Tuning an antibody Fv against a DUF192 protein

The starting Fv sits on its target, a DUF192 domain-containing protein from Hyphomicrobiales, mainly through CDR-H3, which lies between a short helix and neighbouring loops. VL meets the edge of this site. All structures and binding outcomes here are computed predictions, not assay results.

Target: MIETVSGEARRFAMEYAITVGEREQGLMGRKLLGPDEGMIFDFGATQSAVMWMKNTILSLDMLFVNEKGEVVGVAERTQPYSEDIIPSPGPVRYVIEINGGRAQALGITPGSRVVQGLRPPS

Starting design: VH: QVQLVESGGGVVQPGRSLRLSCAASGFTFSDYNMHWVRQAPGKGLEWVAVISYDGKKKYYTDSVKGRFTISRDNSKNTLYLQMNTLRAEDTAVYYCARDFQIVRPPYFHILPVWGKGTTVTVSS VL: DIQMTQSPSSLSASVGDRVTITCRASQSIGKSLNWYQQKPGKAPKLLIYAADSLESGVPSRFSGSGSGTDFTLTISSLQPEDFATYYCQQFKSKPVTFGGGTKVEIK

In silico complex, binder last:
């Protein structure tokens, strides 16, 4: 669940990419992603990250999230199949990918917070 | 503390072989693609090879293809470079380097962590 | 293969100077370019990745800019510890290639 800067709650059903193989695969080849679905990439530690859209059919918004759960950057409406790199805005621990345009539609901006769900349920 | 320590360098004659090792510590070795980069005396940096985190994909610069083999043993946190049929132009300091962590793309070549290097001298 | 051309090959500067180093790719590489610093007898150190992103722990006087074929590393106020050789490196395609280096020396 993500809380916007204005305090509105936004809920998503998330898949998790935690192992190196899961993170490498990501959403490649995925044809459908529901408007309230997404994927959380957990790097296991805070560090600089670089993303791209290679082999990715969907347009995605990428939320760059620090160890504390704060959104520190958003890359909106990334281009499908692009091999251009998308660097994080400094060290982050997580990247959250959702459908392209959902961040803007839901008011998710830098300063928004992930208040729960950064880790899978145990 | 993330650390890479190379070893196995030395002075050898042309046509001989050497095996370089790189001992990794302070991070999960099997999560990272690994590189060898060399630097001839008084010259710039030259990328030599990369091996994927799982050891399944290997790429080489043209001047070493067929002579050098990159490998890794993830159970020992060790990267290797087997150098066969050595030539005078292979004389260099050889650096072990760790790639950025894998997210997407799997083939970044951004090298934030380097070892101190090991020197290979090929002379008659 | 993508060739990387750095200029100048060397420069002399004083502490406090603004220093600019350029790197040109033989074809467009987007932002797939890194900058490294190397001091004599030491391994290279990553300064800038993805053209303009500052690596953790690197002083803010270092900055990168550019996209496509033309890239710039800037040191806003040169410090005594910044006298070194600087390399650009592309990662758009294999083989990975480095520029020839720019040596920054005390004037």
């Amino acid at each position: 669940m993500i809380e916007t800067v204005s305090g509105e709650a936004r809920r998503f059903a998330m898949e998790y990419a935690i192992t190196v193989g899961e993170r490498e695969q990501g959403l490649m080849g995925r044809k459908l992603l529901g408007p309230d679905e997404g994927m959380i990439f957990d790097f296991g530690a805070t560090q600089s990250a670089v993303m791209w859209m290679k082999n990715t059919i969907l347009s995605l918004d990428m939320l760059f999230v620090n160890e504390k759960g704060e959104v520190v950057g958003v890359a909106e409406r990334t281009q499908p199949y692009s091999e251009d790199i998308i660097p994080s805005p400094g060290p982050v621990r997580y990247v959250i990918e959702i459908n392209g345009g959902r961040a803007q539609a839901l008011g998710i901006t830098p300063g928004s917070r992930v208040v729960q769900g950064l880790r899978p349920p145990s | 503390q993330v650390q890479l320590v190379e070893s196995g360098g030395g002075v050898v004659q042309p046509g001989r072989s050497l095996r370089l090792s790189c001992a990794a510590s302070g991070f999960t070795f099997s999560d990272y693609n690994m590189h060898w980069v060399r630097q001839a005396p008084g010259k710039g940096l030259e990328w030599v090879a990369v091996i994927s985190y799982d050891g399944k994909k290997k790429y080489y610069t043209d001047s070493v293809k067929g002579r050098f083999t990159i490998s890794r043993d993830n159970s020992k946190n060790t990267l290797y470079l087997q150098m066969n049929t050595l030539r005078a132009e292979d004389t260099a300091v050889y650096y072990c380097a760790r790639d950025f962590q894998i997210v997407r793309p799997p083939y970044f070549h951004i090298l934030p962590v380097w070892g101190k290097g090991t020197t290979v001298t090929v002379s008659s | 293969d993508i060739q990387m051309t750095q200029s100048p090959s060397s420069l002399s500067a004083s502490v406090g100077d603004r220093v600019t180093i350029t790197c040109r790719a033989s074809q467009s590489i987007g932002k797939s370019l890194n900058w490294y610093q190397q001091k004599p007898g030491k391994a290279p150190k990553l300064l800038i990745y993805a053209a303009d992103s500052l690596e953790s722990g690197v002083p803010s006087r270092f900055s990168g800019s550019g996209s496509g074929t033309d890239f710039t590393l800037t040191i806003s106020s040169l410090q005594p510890e910044d006298f070194a050789t600087y390399y650009c490196q592309q990662f758009k395609s294999k083989p990975v290639t480095f520029g020839g280096g720019t040596k920054v020396e005390i004037k």

Numbering is sequential along each chain. Mutated residues belong to VH or VL, and the partners they touch belong to the target. Each candidate is compared with the parent, the best design so far.

1. What happens with VL K31R and Y49N, where Lys31 grazes Ile85 and framework Tyr49 rests against Ser48 and Val50? The candidate ranks lower. No reliable pose emerges, though losing the aromatic cover over Val50 may contribute.

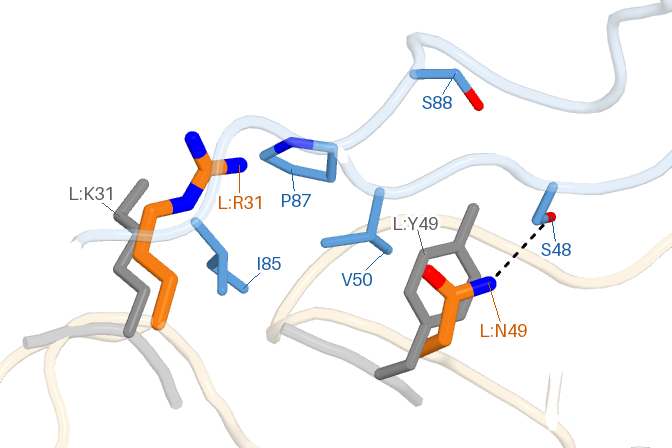
VL Y49N and K31R near Ser48, Val50 and Ile85, with old side chains gray, new ones orange and target residues blue. Throughout, dashed lines are the polar contacts of just the one model drawn; the text counts only contacts that most of the models share.

2. VH Tyr53 in CDR-H2 touches Val20 and hydrogen-bonds to Glu24, while VL Ser53 brushes Pro87. How do VH Y53I and VL S53L fare? Predicted affinity decreases. The pose is uncertain, but isoleucine cannot supply tyrosine's hydrogen bond.

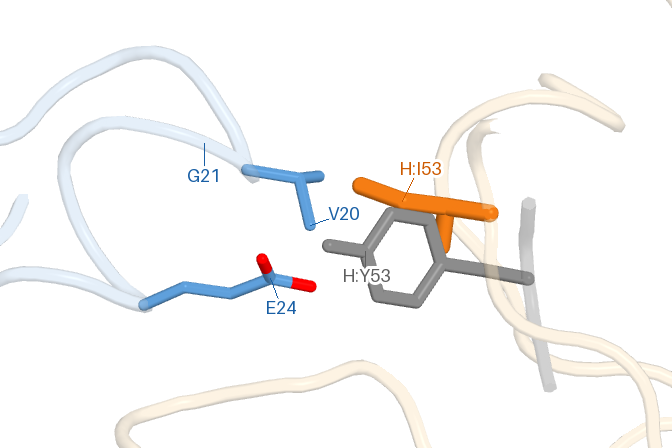
VH Y53I near Val20, Gly21 and Glu24.

3. What about VH Y53K, V103R and R104L with VL A50W? Besides Tyr53, these replace Val103, nestled against Phe41, Phe43 and Met51; Arg104, salt-bridged to Glu97; and Ala50, touching Pro87. This candidate ranks worse. Its placement is unresolved, though a charge in that hydrophobic pocket is plausibly costly.

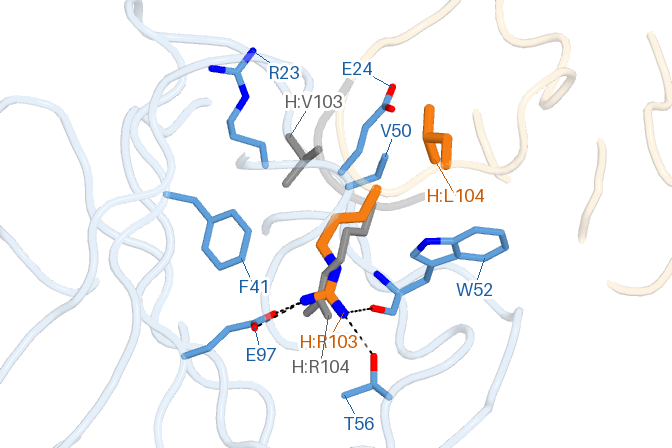
VH V103R and R104L near Phe41, Trp52 and Glu97.

4. How do VH Y53L and V103I, at the same helix contact and pocket, compare with the parent? The predicted effect is negative. Without a dependable pose, neither mutation can be singled out.

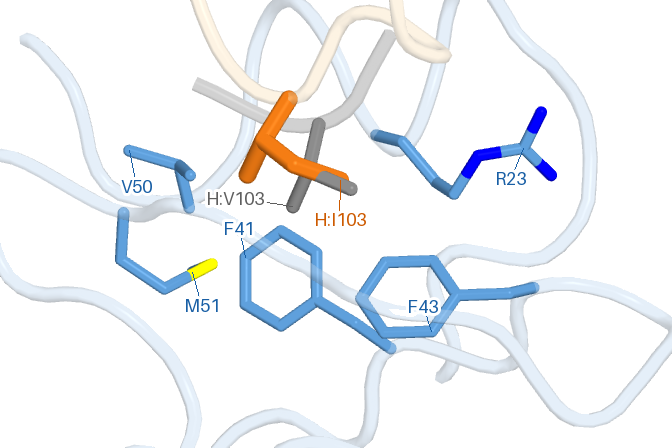
VH V103I near Phe41, Phe43 and Met51.

5. VH Phe100 lies along Ser48, Ala49 and Val50. What does F100Y do alongside VH Y53S? Predicted affinity is lower, again with no trustworthy pose. Every candidate replacing Tyr53 so far has lost ground, although none changes it alone.

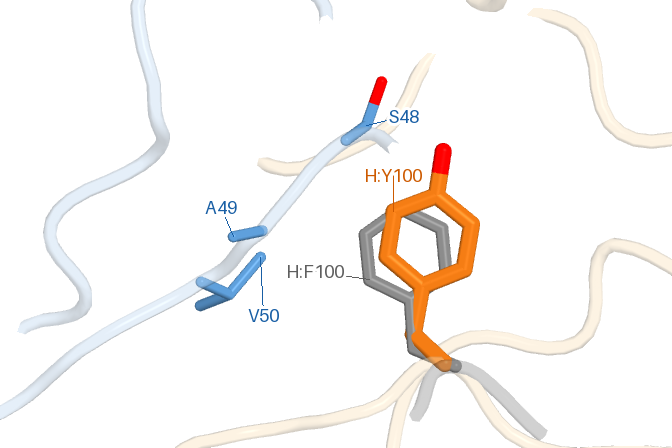
VH F100Y beside Ser48, Ala49 and Val50.

6. VH Ile102 leans on Val20 and Glu24, and VL Ser32 skims Ile85. What follows from VH I102S and V103I with VL S32F? The ranking is essentially unchanged. Ile103 reaches Val95 in the pocket and Phe32 meets Trp52, Glu83 and Ile85, but Ser102 finds no stable partner, so gains and losses may cancel.

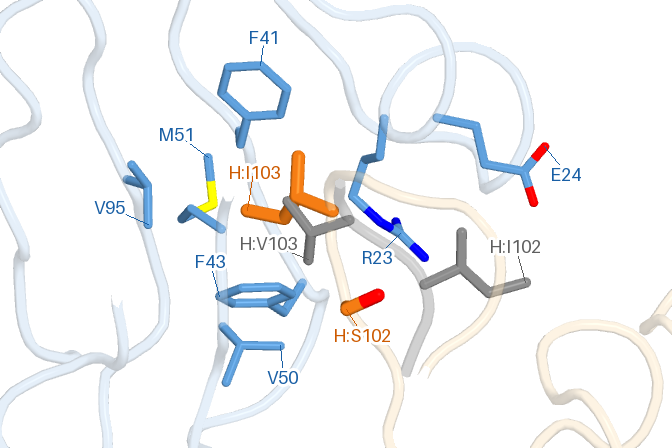
VH V103I and I102S with Glu24, Phe41, Phe43 and Val95.

7. VH Arg104 touches Met28 and Trp52 and bonds to Thr56 and Glu97, while VH Phe108 contacts Val50. What comes of VH R104S and F108L with VL S32H and Y49L? Predicted affinity stays about level. Ser104 and Leu49 make only faint contacts, perhaps offset by Leu108 reaching Trp52 and His32 settling against Ile85. The salt bridge appears dispensable in this combination.

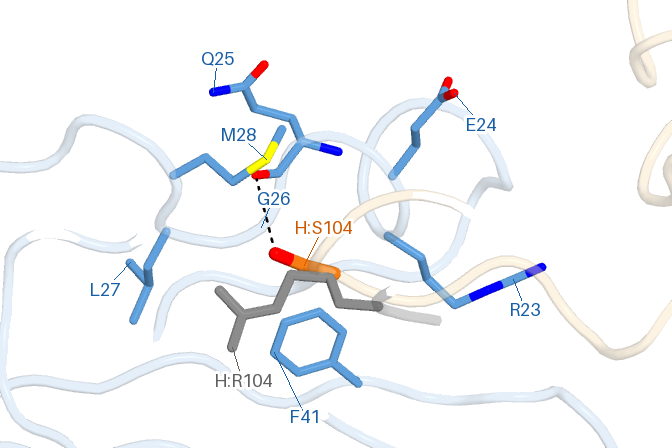
VH R104S near Arg23, Glu24 and Met28.

8. VH Pro105 rests against Trp52. How does P105I do with VH V103L in the pocket and VL Y49D beside Val50? The candidate ranks lower. No clear pose is found, though aspartate seems a poor neighbour for a valine.

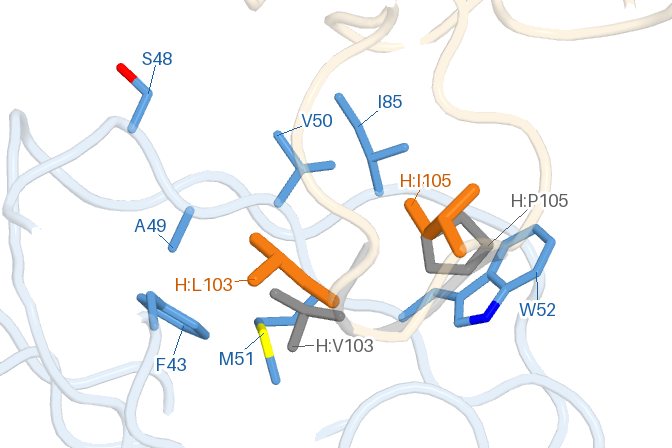
VH V103L and P105I near Phe43, Met51 and Trp52.

9. What if that proline changes through VH P105S, paired with VL S32F beside Ile85? Predicted affinity increases, and this becomes the parent. Ser105 hydrogen-bonds to Trp52, and Phe32 covers Trp52 and Ile85. Arg23 gains a salt bridge with VH Asp31 and a backbone bond with VH Arg104. Removing proline may let the loop settle differently, although the credit cannot be divided.

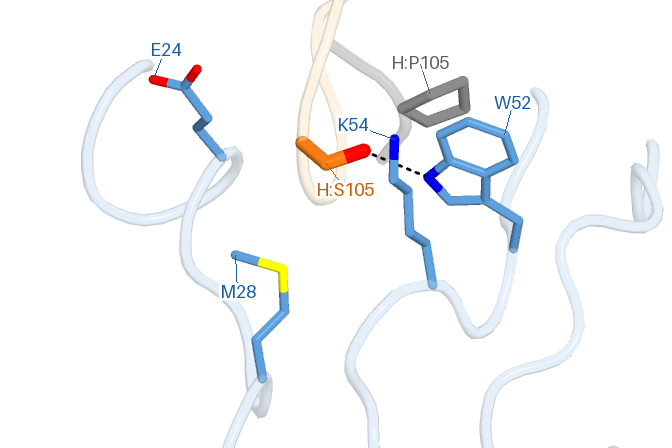
VH P105S near Trp52 and Lys54, with the old binder laid onto the new pose.

10. What do VH F100M, I102S and V103I do here, where Phe100 lines Ser48 to Val50, Ile102 touches the helix and Val103 meets Phe43 and Met51? The candidate ranks far higher and is carried forward. Met100 keeps its predecessor's partners, Ser102 meets Val50, and Ile103 extends to Phe41 and Val95. The backbones of VH Gln101 and Ile103 now hydrogen-bond to Val50, while the Asp31 salt bridge and Tyr53's bond to Glu24 disappear. Backbone pairing and a fuller pocket probably outweigh those losses. Candidate 6 also had Ser102 and Ile103, so any benefit from them seems to depend on Met100, Ser105 or both.

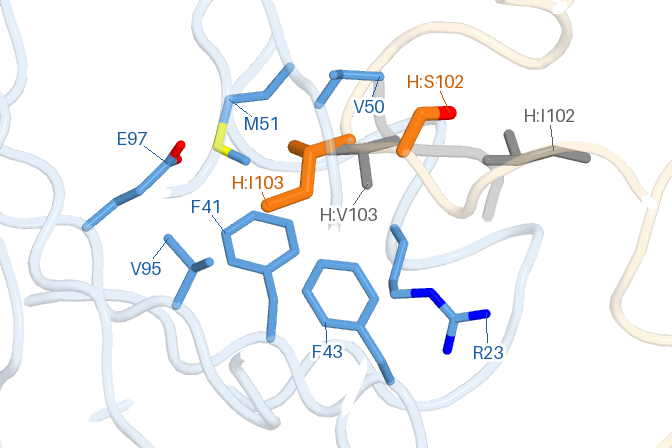
VH V103I and I102S with Phe41, Val50, Met51 and Val95.

11. VH Asp99 has no lasting target contact, and VL Ser53 touches Pro87. What is the effect of VH D99Q and VL S53A? Predicted affinity is higher, and both are kept. Ala53 still meets Pro87, Gln99 has no steady partner, and VH Gln101 loses a hydrogen bond to Arg23. These contacts do not explain the gain.

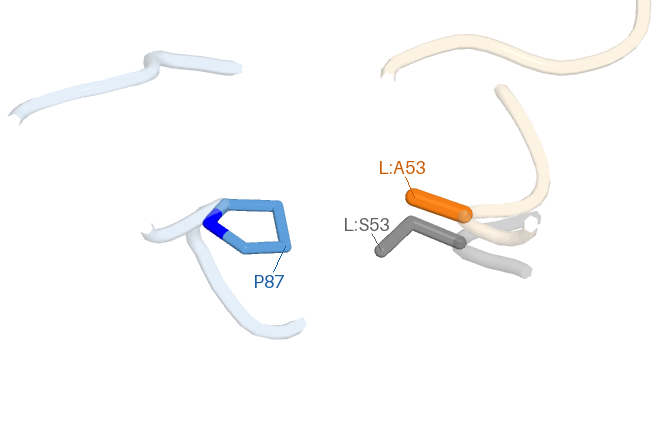
VL S53A beside Pro87.

12. VH Gln101 lies against Phe43 and Gln47, VH Ser105 against Trp52, and VL Tyr49 against Ser48, Val50 and Pro87. How do VH Q101L and S105F with VL Y49M rank? Far worse. Leu101 and Phe105 retain those partners, but Met49 only grazes its own. Losing the tyrosine's broad surface may hurt, as may burdening the loop with greasier side chains.

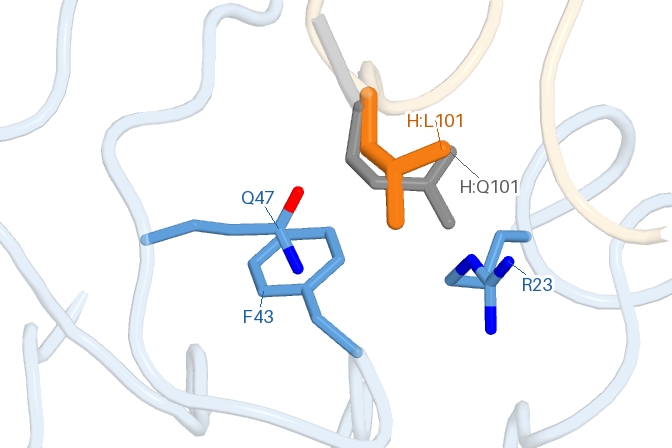
VH Q101L near Arg23, Phe43 and Gln47.

13. VH Tyr32 hydrogen-bonds to Gln47, Pro106 brushes Glu24, and Tyr107 and His109 have no steady partners. Where do VH Y32S, P106K, Y107D and H109R lead? The predicted effect is positive, giving a new parent. Lys106 lies against Glu24, a plausible charge match, while the other new residues make no lasting contact. VH Arg98 now bonds to Gln47, perhaps standing in for Tyr32, and VH Asp31 and Gln101 regain Arg23.

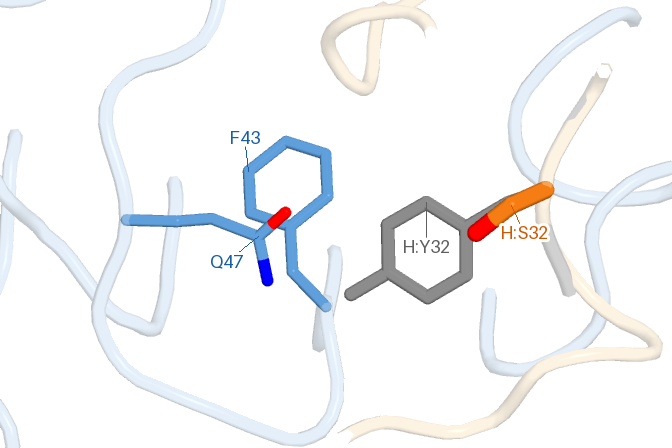
VH Y32S near Phe43 and Gln47.

14. What happens with VH S102D, I103V and F108Y, given that Ser102 touches Val50, Ile103 fills the pocket and Phe108 spans Val50, Met51, Trp52 and Ile85? Predicted affinity decreases sharply. Asp102 scarcely reaches Val50, Val103 loses Val95, and Tyr108 has no stable contact. VH Ile110 and VL Phe32 also lose Val50 and Trp52, respectively. Added polarity and a smaller pocket residue probably loosen this hydrophobic cluster.

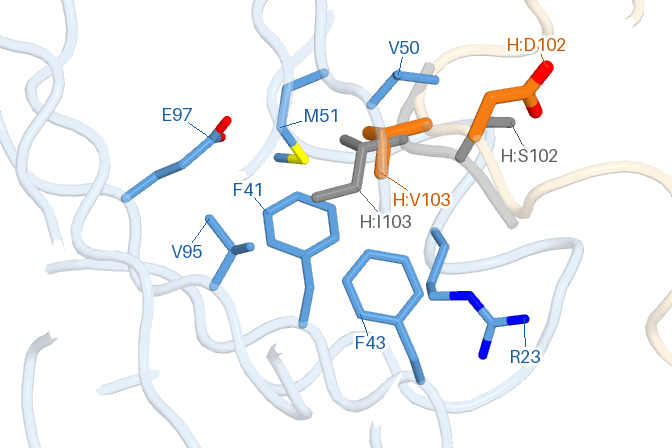
VH I103V and S102D with Phe41, Val50 and Val95.

15. VH Tyr53 touches Val20, Arg98 bonds to Gln47, and Arg104 pairs with Glu97. How do VH Y53V, R98M and R104N compare? The candidate ranks much lower. Val53 keeps Val20 and Asn104 adds hydrogen bonds to Glu24, Lys54 and Thr56, but the Gln47 bond and Glu97 salt bridge vanish. Since candidate 7 tolerates losing Arg104, the cost may lie at Arg98 or depend on the remodelled loop.

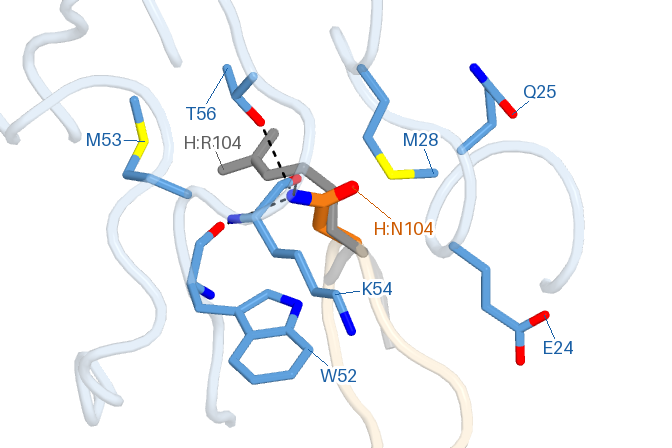
VH R104N near Glu24, Trp52, Lys54 and Thr56.

The best design is candidate 13, which has a confidently modelled interface and ranks far above the start. It carries VH Y32S, D99Q, F100M, I102S, V103I, P105S, P106K, Y107D and H109R, with VL S32F and S53A.

Final design: VH: QVQLVESGGGVVQPGRSLRLSCAASGFTFSDSNMHWVRQAPGKGLEWVAVISYDGKKKYYTDSVKGRFTISRDNSKNTLYLQMNTLRAEDTAVYYCARQMQSIRSKDFRILPVWGKGTTVTVSS VL: DIQMTQSPSSLSASVGDRVTITCRASQSIGKFLNWYQQKPGKAPKLLIYAADALESGVPSRFSGSGSGTDFTLTISSLQPEDFATYYCQQFKSKPVTFGGGTKVEIK

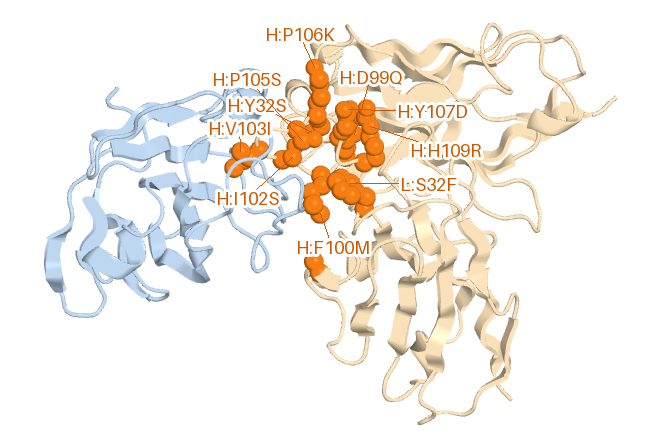
The final complex, with the target pale blue, the binder pale orange and side chains that differ from the start as orange spheres.

The predictions favor a CDR-H3 that pairs its backbone with target Val50 and places VH Ile103 in the pocket of Phe41, Phe43, Met51 and Val95, with small serines at VH 102 and 105. Hydrophobic VH Met100 and Phe108 and aromatic VL Phe32 and Tyr49 cover the surface around Val50, Trp52 and Ile85. Around that core, charged and polar residues suit the target: VH Asp31 and Gln101 for Arg23, Arg98 for Gln47, Arg104 for Glu97 and Lys106 for Glu24.

Although mutations are only tried in groups, the predictions argue against putting charge at VH 102 or 103, adding a hydroxyl to VH Phe108, placing bulky hydrophobic residues at VH 105, or replacing VH Tyr53 or VL Tyr49.